# Reshaping a nanobody against an AMP-binding enzyme domain

The target was an AMP-binding enzyme C-terminal domain-containing protein from Eubacteriales, possibly a single domain of it: MSIDSTEIHSEVRELEEIISLIQGVSDVVVISVHQSSGDSLLRAFVETEENNGLNAQSIINYCLRKSTRKCAPVSVTFGKIPRTPSGKVARQVLLEQFAVS

The starting binder was a 119-residue nanobody: QVQLVESGGGLVQAGGSLRLSCAASGYISSIKYTGWYRQAPGKERELVAGIESSSGSTYYADSVKGRFTISRDNAKNTVYLQMNSLKPEDTAVYYCAAIALRRLLKAYWGQGTQVTVSS

Predicted starting complex, target first:
């Protein structure tokens, strides 16, 4: 399977930027997650402030409305985003957290 | 690609009815959800009613429950919004939208059709 990384990076950056500006969002990462079926889906992981009233569907709807390509991640999962001391996403830890559940 | 063609808007007196139609063409097998949104002057676009492609499950905004009915004709790839007991506050541009799933969710929008409810 060939992957067009240029389009994926552009979509990821725009979605991360849009979601990061939502009131109550303190951190966000959007990644391509490989399915057991062989497909890859774009999923968002979002860290929020307490009692902000945000839910996954409202964030998805916002992305569908605001993004230039009218697109959104397939899912939004709330939780703490693990990062290395340099600030980069600890992708292995994130994927393990997601896969364990 | 998916194209959506809307029809059925117009001017109607309060208490009246209109039926909106949204015909879909193109790569329709990827469509997971079709819905109607509306945008009144000075307000954000809001979801009014929707229908899931696989289950046929429907959703209605509280403001329209009991008055609006969404339905689907799979043979014609058309989704309908029957609007009864119309009120002036229902005045808006109504948009048909389809949500497709490939690698991510993507929205396809119709051009919009004006619904005006006079008192």
């Amino acid at each position: 399977m060939s992957i067009d990384s240029t389009e994926i990076h552009s979509e990821v950056r725009e979605l991360e930027e849009i979601i990061s500006l939502i009131q109550g969002v303190s951190d966000v990462v959007v990644i391509s997650v490989h399915q057991s079926s062989g497909d890859s889906l774009l999923r968002a992981f979002v860290e929020t402030e307490e009692n902000n009233g945000l839910n996954a569907q409202s964030i998805i709807n916002y992305c569908l409305r605001k993004s230039t390509r009218k697109c959104a991640p397939v899912s939004v999962t709330f939780g703490k985003i693990p990062r290395t001391p340099s600030g980069k996403v600890a992708r292995q830890v994130l994927l393990e957290q997601f896969a364990v559940s | 690609q998916v194209q959506l063609v809307e029809s059925g808007g117009g001017l109607v007196q309060a208490g009246g009815s209109l039926r909106l139609s949204c015909a879909a063409s193109g790569y329709i097998s990827s469509i997971k959800y079709t819905g109607w949104y509306r945008q009144a002057p000075g307000k954000e676009r809001e979801l009014v009613a929707g229908i899931e492609s696989s289950s046929g499950s429907t959703y209605y905004a509280d403001s329209v429950k009991g008055r609006f009915t969404i339905s689907r004709d799979n043979a014609k790839n058309t989704v309908y919004l029957q609007m009864n007991s119309l009120k002036p506050e229902d005045t808006a541009v109504y948009y048909c939208a389809a949500i497709a799933l490939r690698r991510l969710l993507k929205a396809y929008w119709g051009q919009g059709t004006q619904v005006t409810v006079s008192s």

Numbering runs sequentially along each chain, without an antibody scheme. The target site combined helix residues (Ile8, Glu11, Leu64), a strand around Leu42 and a loop from Arg69 to Val74.

The nanobody met it through CDR3. Leu101, Leu104 and Leu105 packed against the site, and Arg103 formed a salt bridge with target Glu11. The backbones of Arg103, Leu105 and Ala107 hydrogen-bonded to those of target Leu42, Ala72 and Lys70, respectively.

None of these binders was made or assayed, so every structure and outcome is a prediction. Each variant was built on, and compared with, the best design so far, called the incumbent.

## 1. L105Y

L105Y ranked worse than the starting design. Leu105 had rested against target Ala72, Pro73 and Val74, and with tyrosine the model found no reliable binding arrangement. A large, polar-tipped ring may have suited this nonpolar patch poorly.

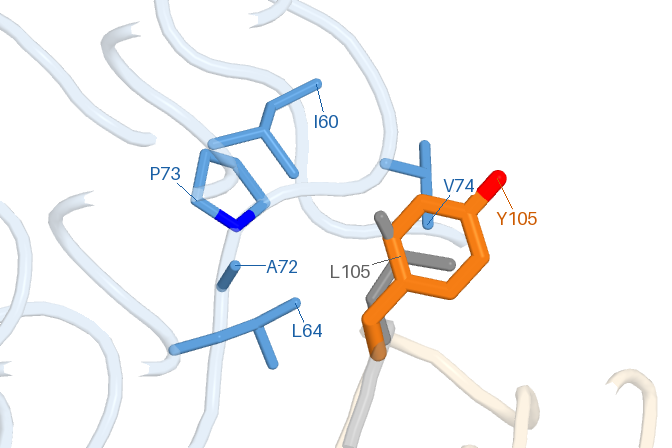
L105Y near target Ala72, Pro73 and Val74, with the old side chain gray, the new one orange and target residues blue. Dashes in these pictures mark polar contacts in a single prediction; only those that persist from model to model count as bonds in the text.

## 2. I99D/R103N

I99D/R103N was far less likely to bind, by the model. Ile99 had only grazed target Leu64, while Arg103 had packed against Ile8 and paired with Glu11. Adding a charge near leucine or losing the salt bridge could each have been costly, but the variant's placement was uncertain and the effects could not be separated.

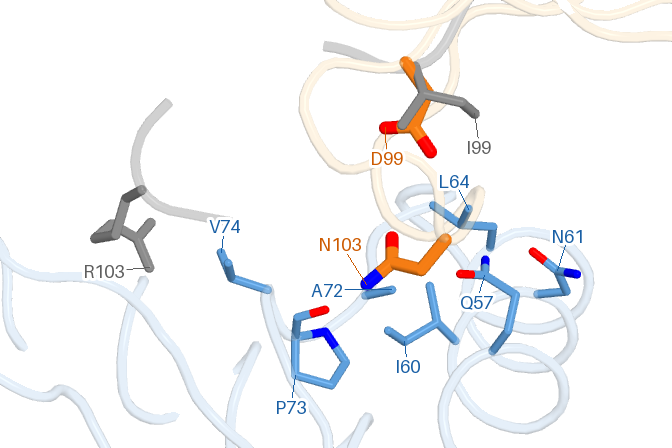
I99D/R103N laid onto the earlier design's pose, with target Leu64, Ala72 and Val74.

## 3. L105I

Predicted affinity was lower with L105I, and the complex was not confidently modelled. Isoleucine matches leucine in size and hydrophobicity but branches closer to the backbone. The target's Ala72 to Val74 stretch therefore seemed sensitive to shape.

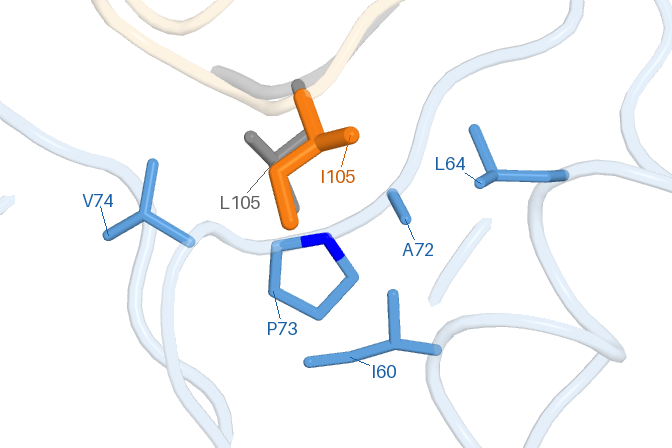
L105I beside target Ala72, Pro73 and Val74.

## 4. L104I

L104I was expected to hurt. Leu104 had nestled among target Glu11, Leu42 and Cys71, whereas isoleucine gave no dependable pose. Its earlier branch may have shortened its reach into the site.

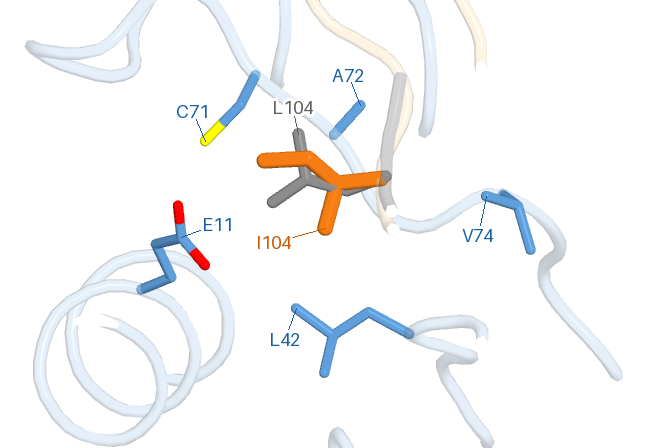
L104I among target Glu11, Leu42 and Cys71.

## 5. L105G

L105G ranked far worse, and the model could not place it with confidence. Glycine left no side chain to cover target Ala72, Pro73 and Val74. It may also have loosened the backbone that bonded to Ala72.

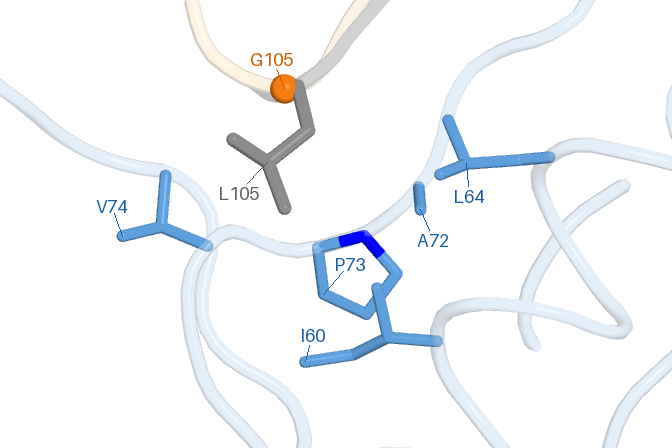
L105G laid onto the earlier design's pose, near target Ala72, Pro73 and Val74.

## 6. R103Q/L105M

R103Q/L105M was predicted to be harmful. Glutamine removed the charge that had paired with target Glu11, and methionine put a floppier chain where leucine had met Pro73 and Val74. No trustworthy pose emerged, and either mutation could have been responsible. The starting design remained the incumbent.

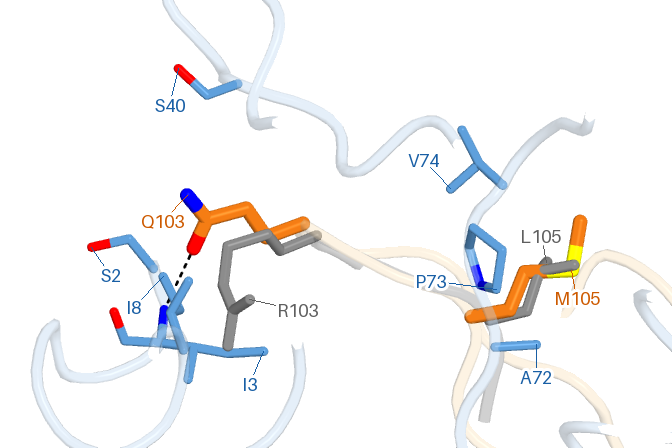
R103Q/L105M with target Ile8, Ser40, Pro73 and Val74.

## 7. K106E

Predicted affinity was much higher with K106E, which became the incumbent. Lys106 had only brushed target Leu64, Arg69, Lys70 and Cys71, while glutamate formed a salt bridge with Arg69. The likely explanation was that attraction replaced repulsion beside this positively charged loop.

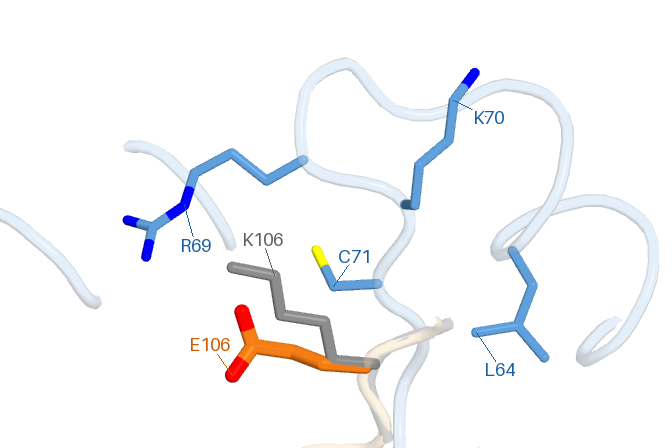
K106E beside target Leu64, Arg69, Lys70 and Cys71.

## 8. A107L

A107L ranked about level with the incumbent and was not kept. Leucine preserved alanine's backbone hydrogen bond to target Lys70 and added packing against Leu64 and Lys70. There was apparently room for a larger side chain, but little reward for it.

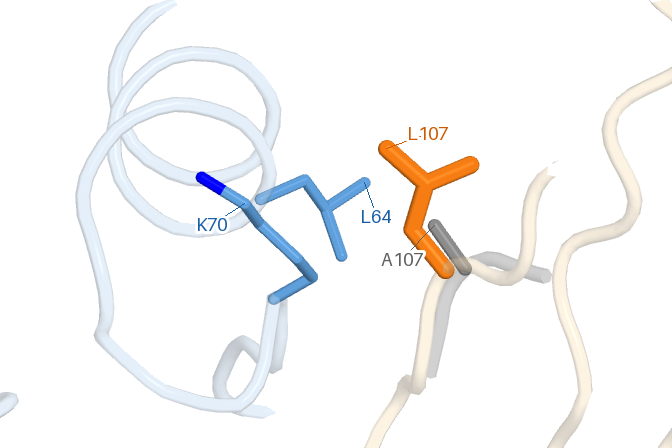
A107L next to target Leu64 and Lys70.

## 9. I99L

By the model, I99L was much less likely to bind. Ile99's faint contact with target Leu64 disappeared, the nanobody shifted, and its Leu105 stopped packing against target Ala72. So large an effect from a marginal contact suggested that isoleucine helped hold CDR3 in shape.

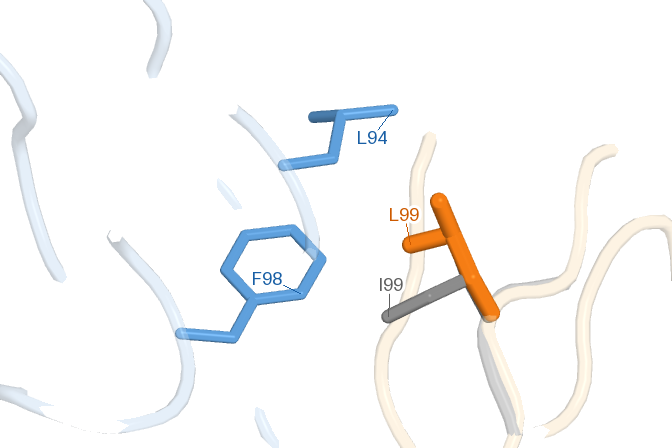
I99L with the old binder laid onto the new pose, alongside target Leu94 and Phe98.

## 10. L101F

L101F was expected to hurt badly. Leu101 had leaned on target Val74, and phenylalanine left the binding mode unresolved. The rigid ring may have been unable to reproduce leucine's fit.

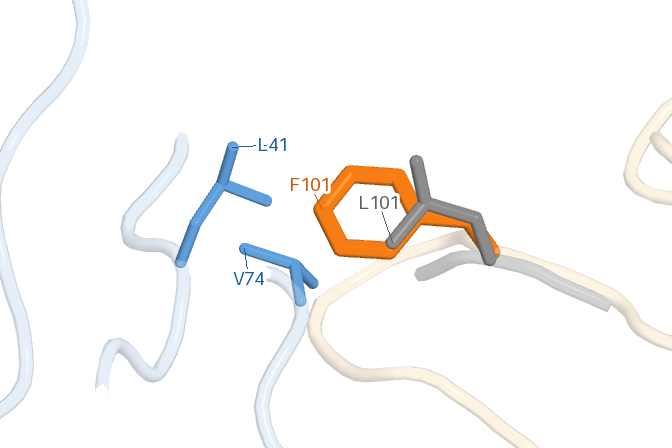
L101F laid onto the earlier design's pose, near target Leu41 and Val74.

## 11. R102T/E106Y

R102T/E106Y ranked better and took over as the incumbent. Position 102 stayed peripheral: arginine had skimmed target Ser40 and Leu41, and threonine skimmed only Leu41. Tyr106 gave up the salt bridge to target Arg69, but hydrogen-bonded to Glu11 and packed against Glu11 and Cys71.

Nearby, the binder's Arg103 gained a hydrogen bond to the target's Ser40 backbone, and Leu104 reached target Ile8 and Leu15, although Leu101 lost touch with Val74. The loop seemed better seated overall, but this variant alone could not apportion the credit.

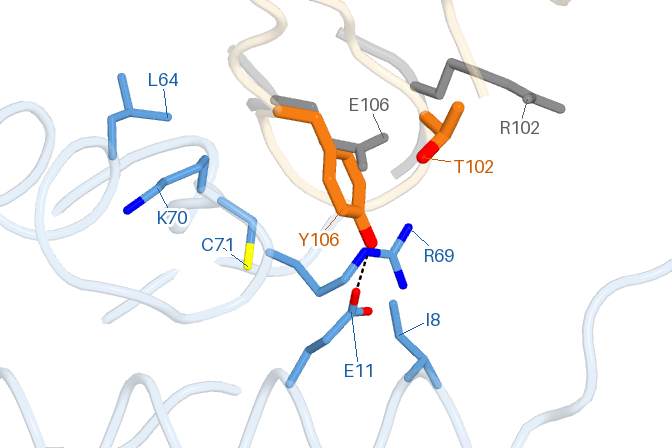
R102T/E106Y with target Ile8, Glu11, Arg69 and Cys71.

## 12. I28T

I28T was predicted to be helpful and was carried forward. Neither isoleucine nor threonine at this CDR1 position made lasting contact with the target, yet the binder's Leu101 regained its packing against target Val74. Any influence was presumably indirect, and the contacts did not reveal how it arose.

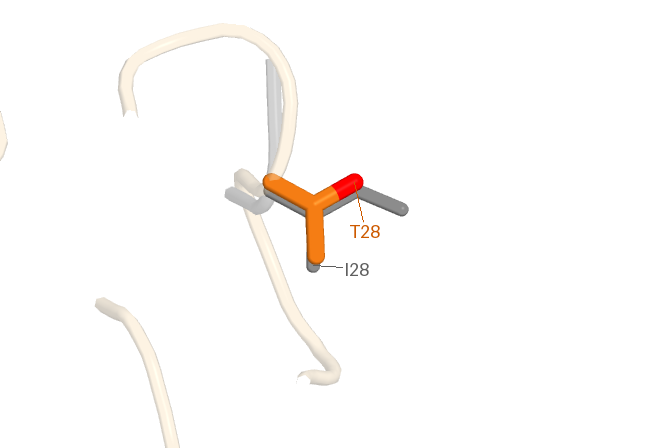
I28T, with no target residue close enough to be drawn.

## 13. L101K/L104I

Predicted affinity was far lower for L101K/L104I. Lys101 kept the contact with target Val74 and added Leu41, placing a charged residue beside nonpolar ones. Ile104 held on to target Leu42 and Cys71 and picked up Glu11, but lost Ile8, Leu15 and Ala72.

The binder's Tyr106 also stopped packing against target Glu11, while Ala107 gained contact with Leu64. The lost reach at position 104 agreed with variant 4, though lysine may have added to the cost.

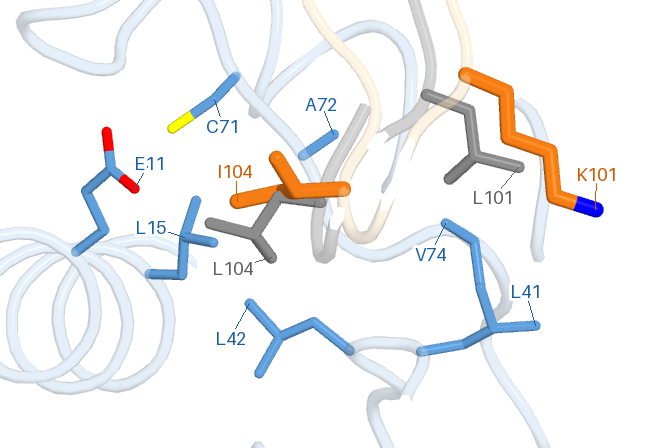
L101K/L104I among target Glu11, Leu15, Leu41, Leu42 and Val74.

## 14. Y106D

Y106D ranked far below the incumbent. Tyrosine had hydrogen-bonded to target Glu11 and packed against it and Cys71, while aspartate yielded no convincing complex. It was probably too short to replace those contacts, and its charge would not suit Glu11.

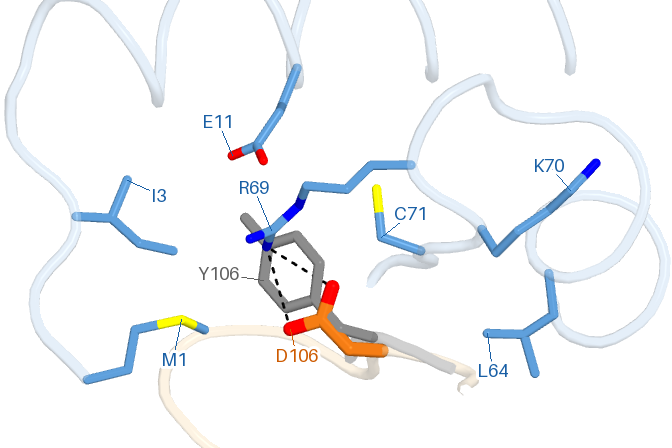
Y106D near target Glu11, Arg69 and Cys71.

## 15. L105P

L105P was predicted to be very harmful. Proline kept the backbone hydrogen bond to target Ala72 and the contact with Val74, but traded packing on Ala72 for Leu42. The nanobody moved, bringing its Tyr33 and Tyr37 against target Gln57 and Asn61, respectively.

Meanwhile, the binder's Leu101 left target Val74, and Arg103 lost hydrogen bonds to Ser32 and the Ser40 backbone. Proline's constrained ring may have distorted the loop, and the new contacts did not compensate.

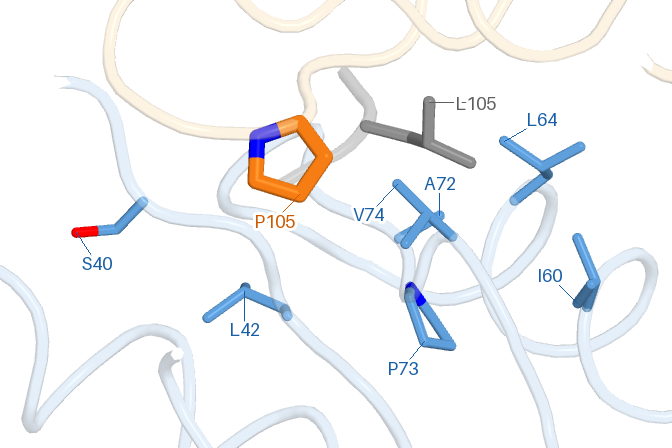
L105P near target Leu42, Ala72, Pro73 and Val74.

## 16. Y106E

Predicted affinity was much lower with Y106E. Glutamate restored the salt bridge to target Arg69 at the expense of tyrosine's contacts with Glu11 and Cys71. The pose shifted, Arg103 lost its bond to the target's Ser40 backbone, and Leu104 withdrew from target Ile8 and Leu15.

These were the contacts gained in variant 11. Because Thr102 stayed in place here, their loss pointed to Tyr106 as their support. Glutamate had outranked lysine, but in this background tyrosine was far preferred.

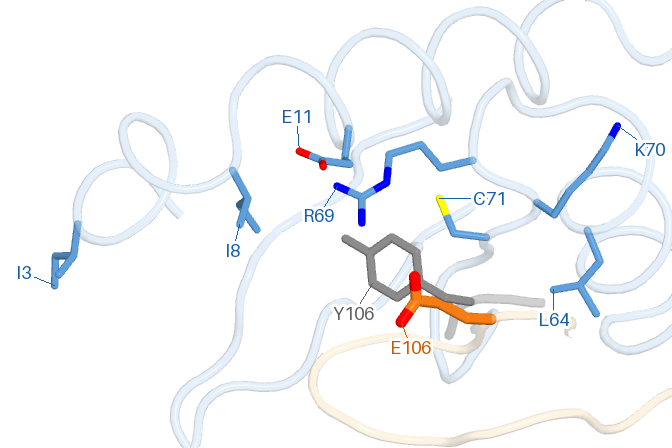
Y106E with target Ile8, Glu11, Arg69 and Cys71.

## The final design and what the target wants

The best design was variant 12, carrying I28T/R102T/K106Y relative to the start: QVQLVESGGGLVQAGGSLRLSCAASGYTSSIKYTGWYRQAPGKERELVAGIESSSGSTYYADSVKGRFTISRDNAKNTVYLQMNSLKPEDTAVYYCAAIALTRLLYAYWGQGTQVTVSS

It ranked far better than the starting nanobody, and its interface was confidently predicted.

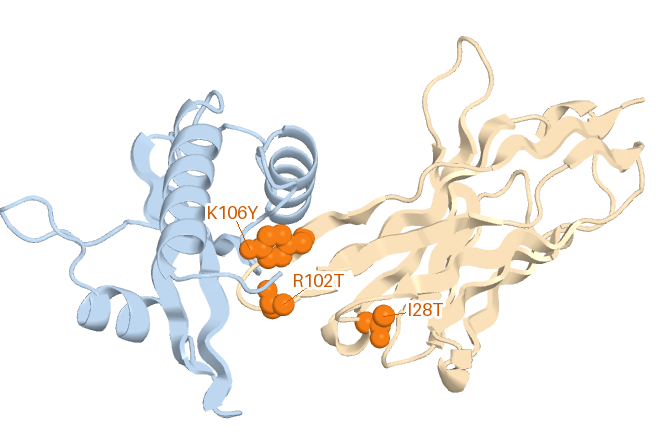
The whole final complex, with the target pale blue, the binder pale orange and side chains that differ from the start as orange spheres.

The predictions favored a CDR3 anchored by backbone hydrogen bonds from positions 103, 105 and 107 to target Leu42, Ala72 and Lys70. Around these anchors they favored leucines: Leu101 against target Val74, Leu104 among Ile8, Leu15, Leu42, Cys71 and Ala72, and Leu105 against Ala72 and Val74.

At position 106 they preferred tyrosine, whose ring packed against target Cys71 and whose hydroxyl could bond to Glu11. Arg103, which finally hydrogen-bonded to target Ser32 and Ser40, looked worth keeping, though it was never mutated alone. Position 107 accepted alanine or leucine. Thr28 was favored without touching the target, while Thr102's own contribution remained unknown.

By these predictions, the things to avoid were an acidic residue in place of Tyr106, lysine at that position beside the target's basic loop, and aromatic rings at 101 or 105. Glycine and proline at 105 fared especially poorly. Even swaps between leucine and isoleucine at 99, 104 and 105 were expected to hurt, suggesting that this site asked for a particular shape as well as hydrophobicity.